The starting design was a nanobody directed at CD209 antigen-like protein E from Haliotis rufescens, possibly a single domain of it. It sat across a helix and neighbouring loops of the target, using all three CDRs and part of its framework.

Target sequence: MPKGYHRMQVGQIVTYIKKHPKDRGWHDALRACQSEGASLVKMDSSKKQKLVDRKFPHFGRVYMWIGLNDVFQNDTFYWTDGERLTNIEAWIPGEPSLVAGGMDEDCVESRHGHKYMNDIPCHLLRSYLCEIDPLK

Starting nanobody: QVQLQESGGGLVQAGGSLRLSCAASAAIDDFYVNGWYRQAPGKERAAAAAAFGSRGTVAADSVKGRFTISRDNAKNTVYLQMNSLKPEDTAVYYCAAWDLANSDEDYWGQGTQVTVSS

Residues are numbered sequentially along each chain, not by an antibody scheme. Every structure and every change in binding described here came from prediction, not measurement.

Binder Y37, A47, A50 and V58 surrounded target F72, while binder V33 and W98 rested against target V71. Binder F52 covered target Y78 and T80 to G82. Along the target helix, binder D29 and F31 met Q34, and CDR3 reached H27 and R31. This design was the first incumbent, the running best from which each mutant was made and against which it was judged.

## Mutant 1: V58L

In CDR2, V58 lay against target F72 and Y78. With leucine there, predicted binding was weaker, and the mutant could not be placed reliably on the target. Leucine reaches farther than valine, so room beside these rings may have been limited.

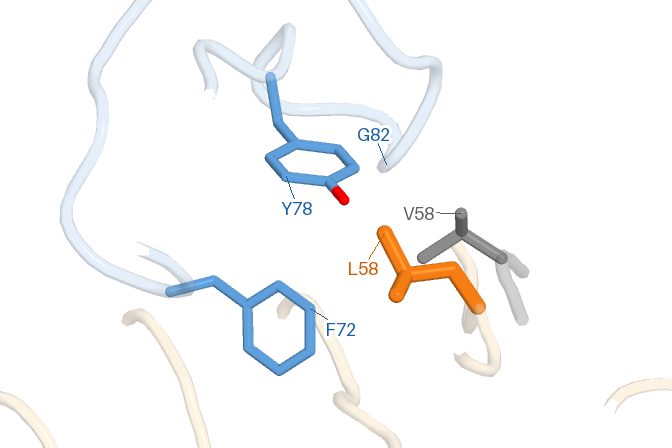
V58L beside target F72, Y78 and G82, with the old side chain gray, the new one orange and target residues blue, as in all close-ups. Here and below, any dashes link polar atoms that lie close in one sampled model; the description keeps to bonds found in a majority of the models.

## Mutant 2: F31L, F52L, R55M

F31 in CDR1 touched target L30, Q34 and S39. In CDR2, F52 covered target Y78 and T80 to G82, and R55 leaned on target D81. Predicted binding weakened, and no dependable pose emerged. Removing two aromatic rings and a charge could have cost much, but their effects were inseparable.

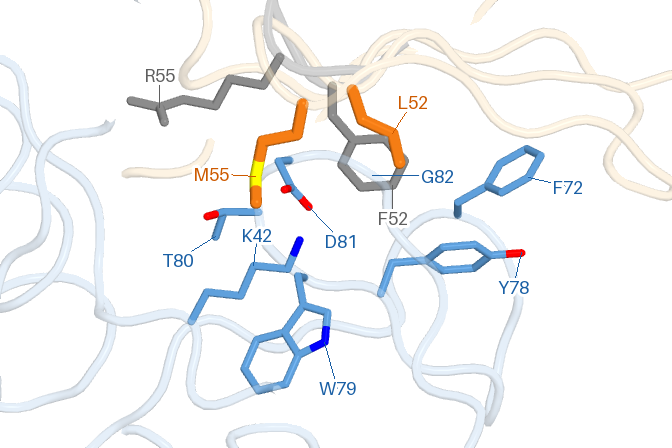
R55M and F52L laid onto the earlier pose, near target F72, Y78, T80 and D81.

## Mutant 3: Y32W, S54R, V58A, A101N

Y32 in CDR1 and S54 in CDR2 had no lasting contacts. V58 touched target F72 and Y78, and A101 in CDR3 met target R31, with a backbone hydrogen bond. This mutant was predicted to bind more strongly and became the incumbent.

In a shifted pose, W32 lay against target H27 with a backbone hydrogen bond, R54 bonded through its backbone to target Q34, and N101 hydrogen-bonded to target D28. A58 kept valine's partners and added target G82. A better grip on the helix probably helped, though no substitution could be credited alone.

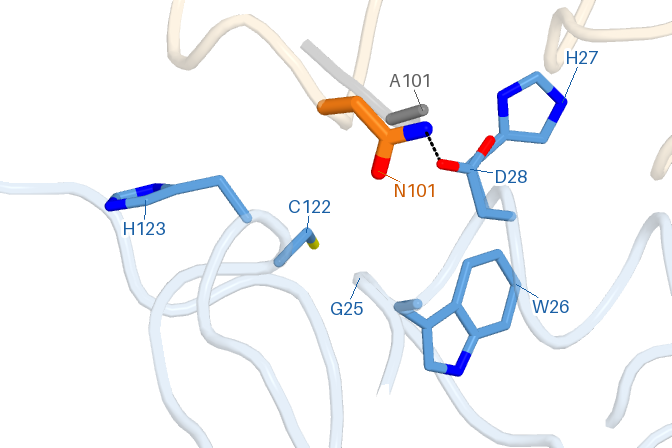
A101N near target H27 and D28, with the old binder laid onto the new pose.

## Mutant 4: V33L, R55K, S103R

V33 in CDR1 touched target V71, R55 now hydrogen-bonded to target Q34 and G37, and S103 in CDR3 only grazed target M103. Predicted binding strengthened again, and all three were kept.

The pose moved. L33 spanned target V71 and F72, K55 lay against target K136, and R103 touched target H27 and formed a salt bridge with D28. Fuller hydrophobic coverage and the new charge pair were both plausible contributors.

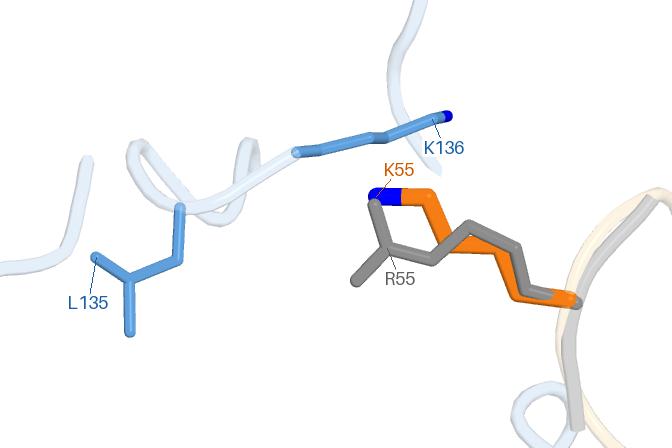
R55K near target L135 and K136, with the old binder laid onto the new pose.

## Mutant 5: T57S

T57 in CDR2 merely brushed target D81 and G82. Removing its methyl group gave stronger predicted binding and a new incumbent.

S57 remained peripheral, but the pose shifted. Binder D29 formed a salt bridge with target R31, and binder F31 engaged target H27 and R31, while W32 left target W26, L30 and N69. Serine's own contacts did not explain the gain, which may have been indirect.

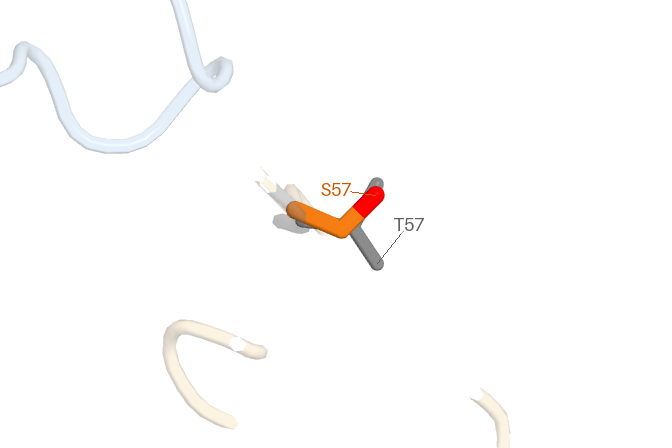
T57S with the old binder laid onto the new pose and no target residue close enough to draw.

## Mutant 6: F31S, R54Q, D99S

F31 lay along target R31, Q34 and S35, with a backbone hydrogen bond to H27. R54 held target Q34, and D99 in CDR3 grazed target H27. Predicted binding was far weaker, with no trustworthy pose. Shrinking two residues that faced the helix may have loosened that side of the interface.

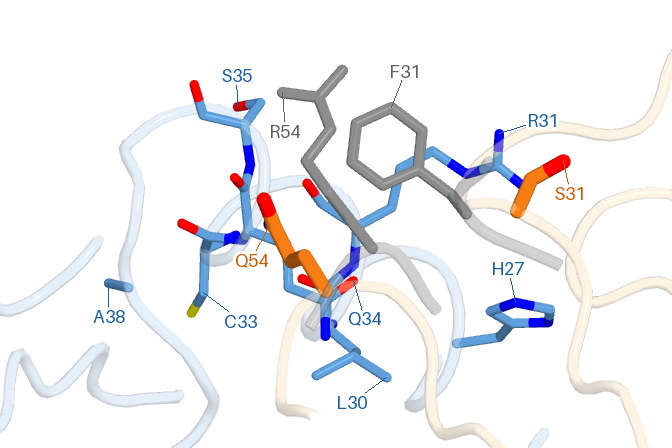
F31S and R54Q laid onto the earlier pose, near target H27, R31, Q34 and S35.

## Mutant 7: G53L, R54K, G56Y, A58I

In CDR2, G53 skimmed target Q34, R54 bonded to it, G56 skimmed target T80 and D81, and A58 touched target F72, Y78 and G82. Together the substitutions made predicted binding much weaker.

L53 reached target L30, Q34 and T80, Y56 met target D81, and I58 kept alanine's partners, but K54 lost its hold and the pose shifted. Added contacts were no guarantee of improvement: replacing glycines may have strained the loop.

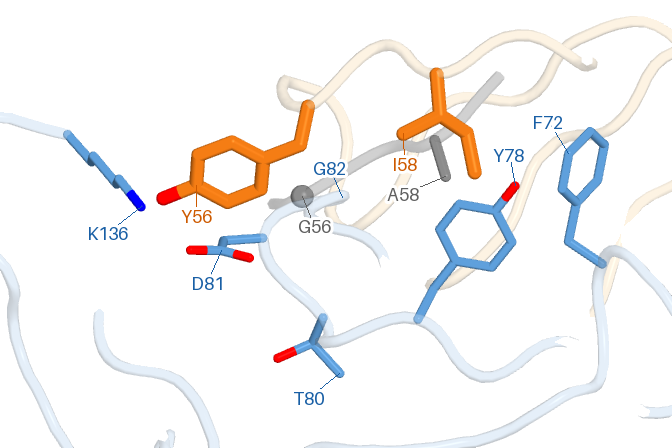
A58I and G56Y near target F72, Y78, T80 and D81.

## Mutant 8: L33A, K55R, N101A

In the incumbent's pose, L33 touched target H27, K55 hydrogen-bonded to target Q34 and G37, and N101 to target D28. The result was weaker predicted binding.

A33 only brushed target V71, A101 had no steady partner, and R55 bonded to the backbone of target K136. The two alanines probably gave up useful packing and hydrogen bonding.

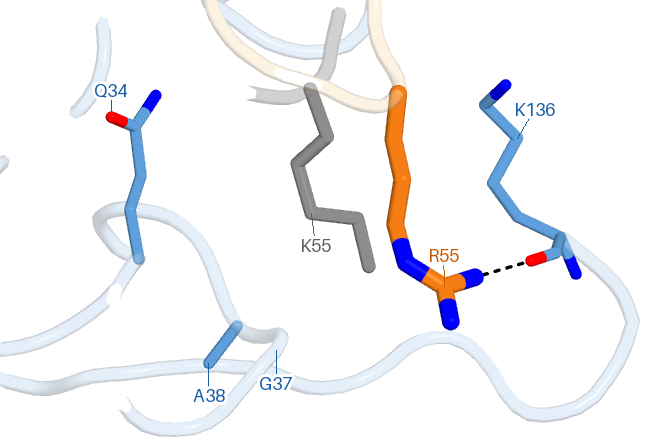
K55R near target Q34, G37 and K136.

## Mutant 9: F52S, G53Y, R103Y

F52 covered target F72, Y78 and T80, with a backbone hydrogen bond to Q34. G53 grazed target Q34, and R103 by now had no stable contact. Predicted binding became far weaker, and the pose was unreliable. Serine could hardly have replaced the buried surface of phenylalanine, although either tyrosine might also have interfered.

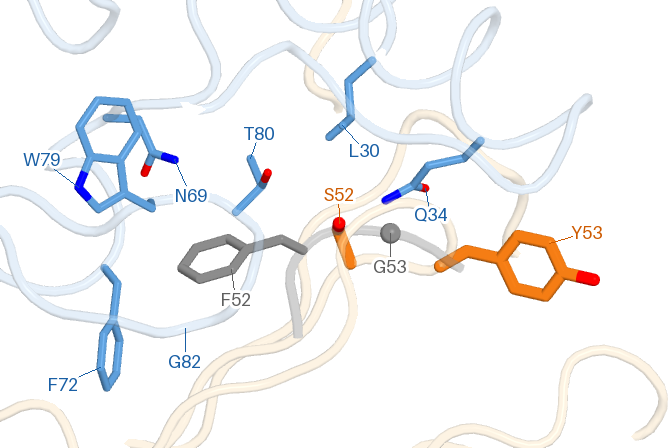
F52S and G53Y laid onto the earlier pose, near target Q34, F72 and T80.

## Mutant 10: W98Y

W98 in CDR3 rested against target V71. This single substitution left predicted binding far weaker.

Y98 still touched V71, but the pose shifted, and binder D29 and F31 lost contacts with the target helix. The larger indole ring may have both covered V71 and braced the neighbouring binder loops.

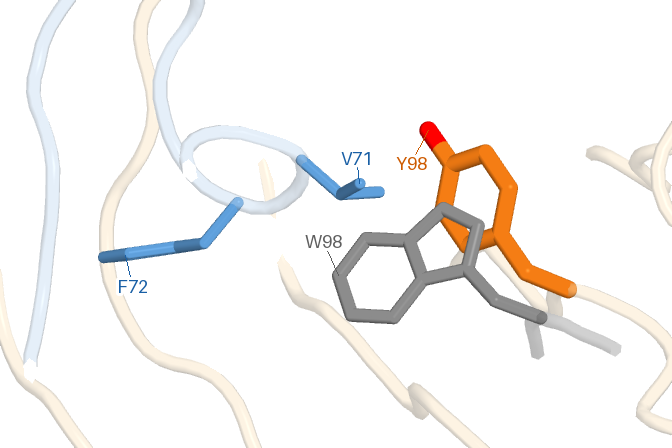
W98Y beside target V71 and F72.

## Mutant 11: D99S

D99 made only glancing contact with target H27. Changed alone, it yielded weaker predicted binding.

S99 had no steady partner. Binder D29 and F31 lost contacts with target R31, while W32 gained target W26, H27 and V71. The effect seemed indirect, and the contacts offered no clear cause.

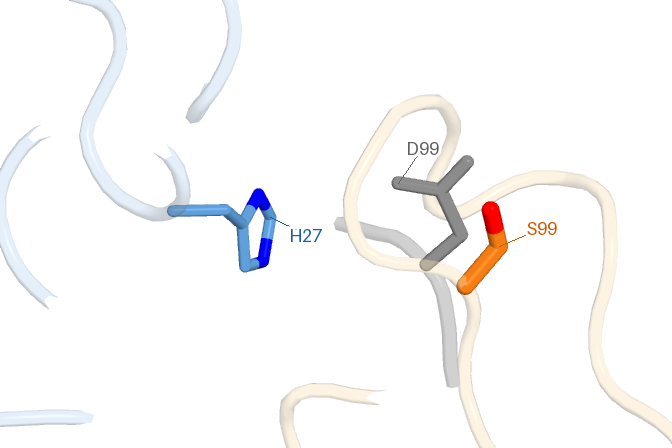
D99S near target H27.

## Mutant 12: I28L, N34V, D99S

Neither I28 nor N34, both in the binder's CDR1, had a lasting target contact, and D99 grazed target H27. Predicted binding was stronger, and this mutant became the incumbent.

L28 and V34 stayed off the target, and S99 remained marginal. In a shifted pose, W32 regained target W26, L30 and N69, while binder D29 and F31 let go of target R31. Since D99S alone had been unfavourable, one or both CDR1 substitutions presumably mattered, perhaps by reshaping the loop from within.

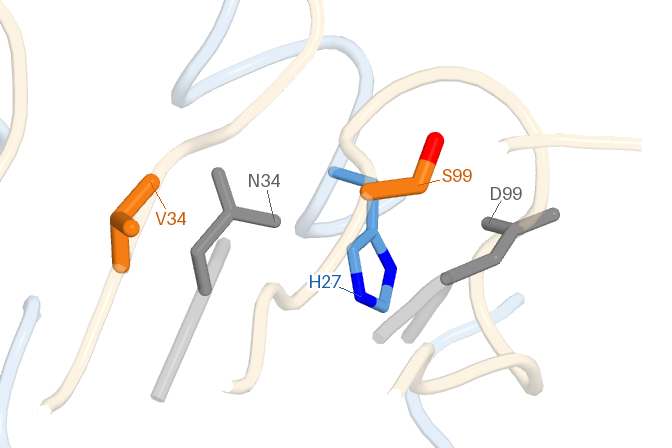
D99S and N34V, with target H27.

## Mutant 13: W32Y, R54G, K55L, S99D

W32 now nestled among target W26, L30, N69, V71 and T80. R54 and K55 hydrogen-bonded to the backbones of target Q34 and G37, respectively, and S99 brushed target H27. Much weaker binding was predicted for this combination.

Y32 kept part of the pocket but lost target N69 and T80. G54 scarcely reached the target, and L55 and D99 made no steady contact. Neither glycine nor leucine has a side-chain hydrogen-bond donor, which likely undid the hold on the helix end.

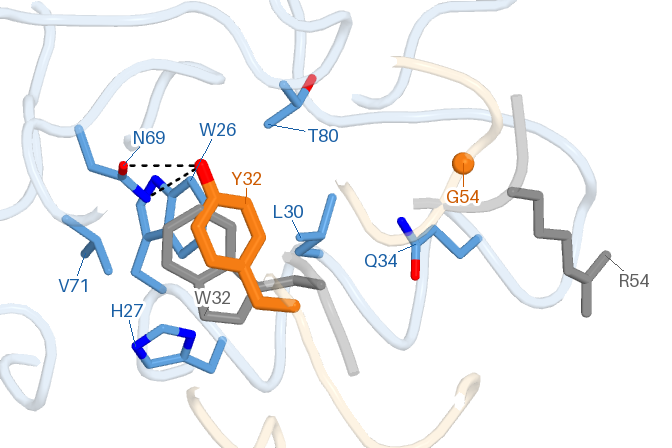
W32Y and R54G near target W26, L30, Q34 and V71.

## Mutant 14: G53D, S57R, D104A

G53 skimmed target Q34 and T80, S57 skimmed target D81 and G82, and D104 in CDR3 had no steady partner. Predicted binding weakened greatly.

D53 and R57 found no lasting contact, and A104 only grazed target Y63 and R126. The pose shifted, and R54 lost its bond to target Q34. Larger, charged side chains may have disturbed CDR2 without gaining a compensating partner.

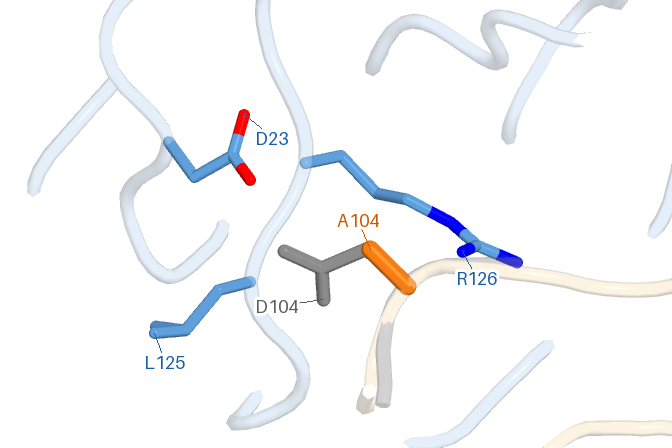
D104A near target D23, L125 and R126, with the old binder laid onto the new pose.

## Mutant 15: L33Y, A50F, K55H

L33 touched target V71 and F72, A50 in CDR2 abutted target F72, and K55 bonded to the backbone of target G37. The mutant had far weaker predicted binding and no credible pose. Two new rings probably overcrowded the space around F72, though histidine's shorter reach could have contributed.

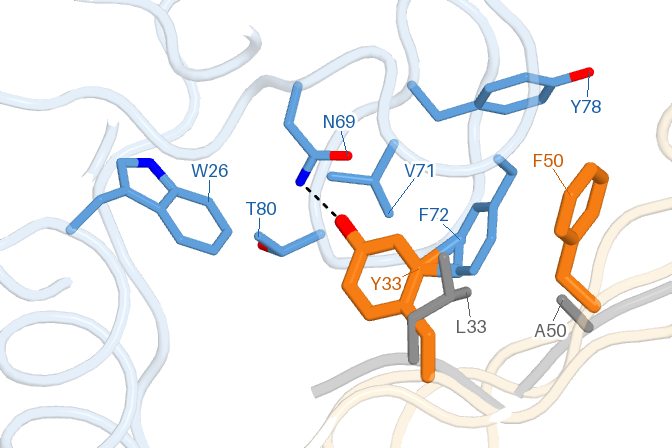
L33Y and A50F near target V71, F72 and Y78.

## Mutant 16: W32Y, W98Y, N101A, R103P

W32 filled its pocket by target W26 and L30, W98 touched target V71, N101 hydrogen-bonded to target R31, and R103 lay against target H27. Predicted binding was much weaker.

Y32 hydrogen-bonded to target N69 but lost T80, Y98 and P103 kept their predecessors' partners, and A101 only brushed target R31. W98Y had already been costly alone, making it a likely contributor.

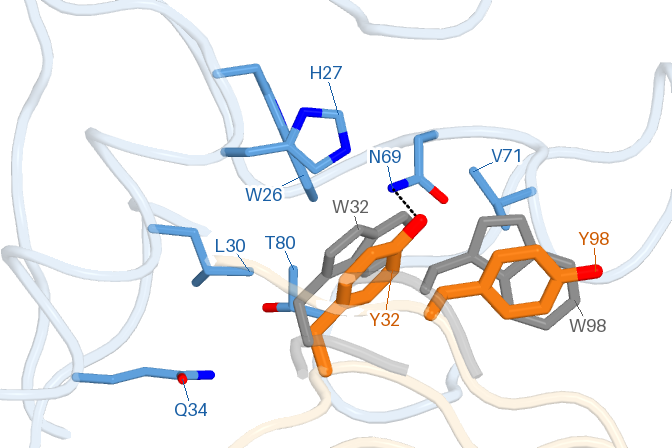
W32Y and W98Y near target W26, L30, N69 and V71.

## Mutant 17: A50V, F52V, G53D

A50 abutted target F72, F52 spanned target F72, Y78 and T80 to G82, and G53 grazed target Q34 and T80. Binding was predicted to be far weaker, and the binder could not be placed with confidence. Lost aromatic coverage was a plausible cause, as was crowding at binder positions 50 and 53.

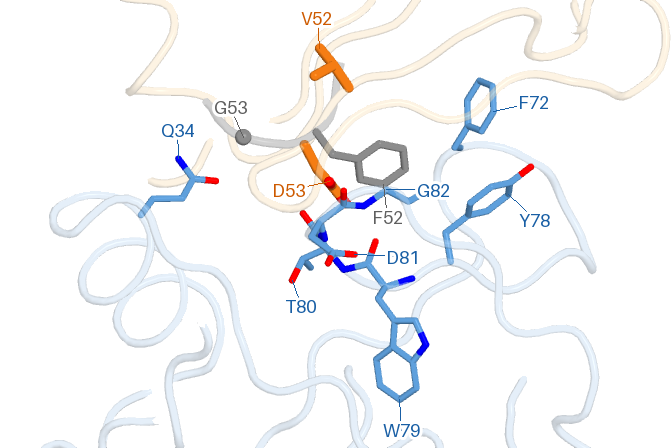
F52V and G53D laid onto the earlier pose, near target F72, Y78 and T80.

## Mutant 18: S99D, N101R, D106E

Within CDR3, S99 brushed target H27, N101 hydrogen-bonded to target R31, and D106 had no stable contact. Predicted binding came out weaker.

D99 and E106 remained peripheral. R101 lay against target R31 without the hydrogen bond, and binder L100 lost its backbone bond to that residue. Placing one positive side chain against another was probably unfavourable.

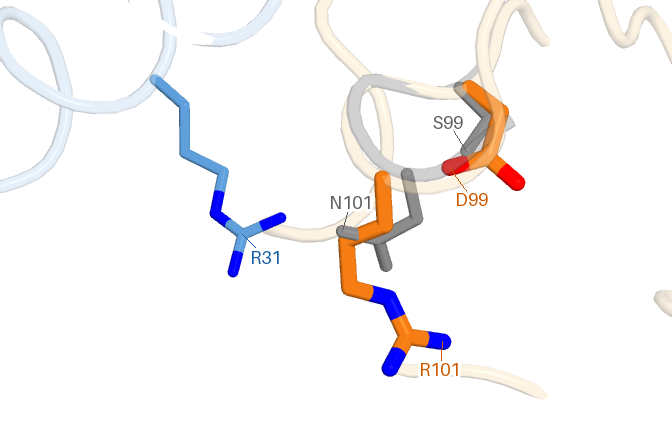
N101R and S99D, with target R31.

## What the predictions favoured

The best design was mutant 12, which carried I28L, Y32W, V33L, N34V, S54R, R55K, T57S, V58A, D99S, A101N and S103R. Its predicted binding was far stronger than the starting design's, and its modelled interface was confident.

Final nanobody: QVQLQESGGGLVQAGGSLRLSCAASAALDDFWLVGWYRQAPGKERAAAAAAFGRKGSAAADSVKGRFTISRDNAKNTVYLQMNSLKPEDTAVYYCAAWSLNNRDEDYWGQGTQVTVSS

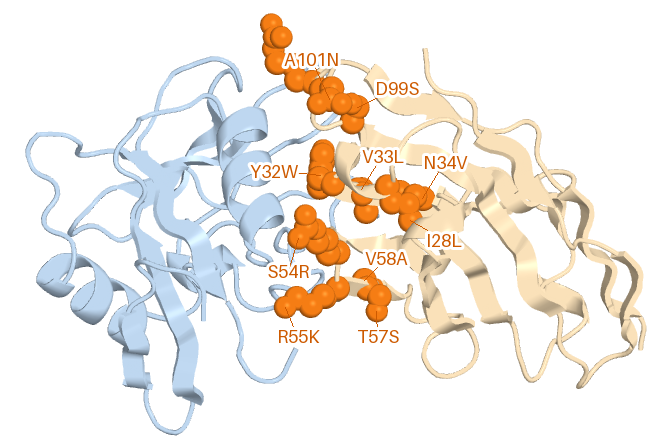
The final complex, with the target pale blue, the binder pale orange and side chains that differ from the start as orange spheres.

The predictions favoured close hydrophobic coverage of target V71, F72 and Y78. Binder F52 and W98 supplied large rings, L33 an aliphatic side chain, and A50 and A58 small ones that left room for F72. In the framework, Y37 hydrogen-bonded to the backbone of target V71 and F72, A47 touched target F72 and Q73, and D61 paired with target R84.

At the target helix, the favoured design placed W32 against W26 and L30, L100 against H27, L30 and R31, and R103 against H27. Neutral, polar N101 hydrogen-bonded to target R31, while the long donors R54 and K55 reached the backbone of target Q34 and G37.

The clearest substitutions to avoid were W98Y and V58L, each unfavourable alone in prediction. On evidence from combinations only, the predictions also disfavoured losing the ring at binder position 52, adding bulk at 50 or 53, returning 32 to tyrosine, and setting arginine at 101 against target R31.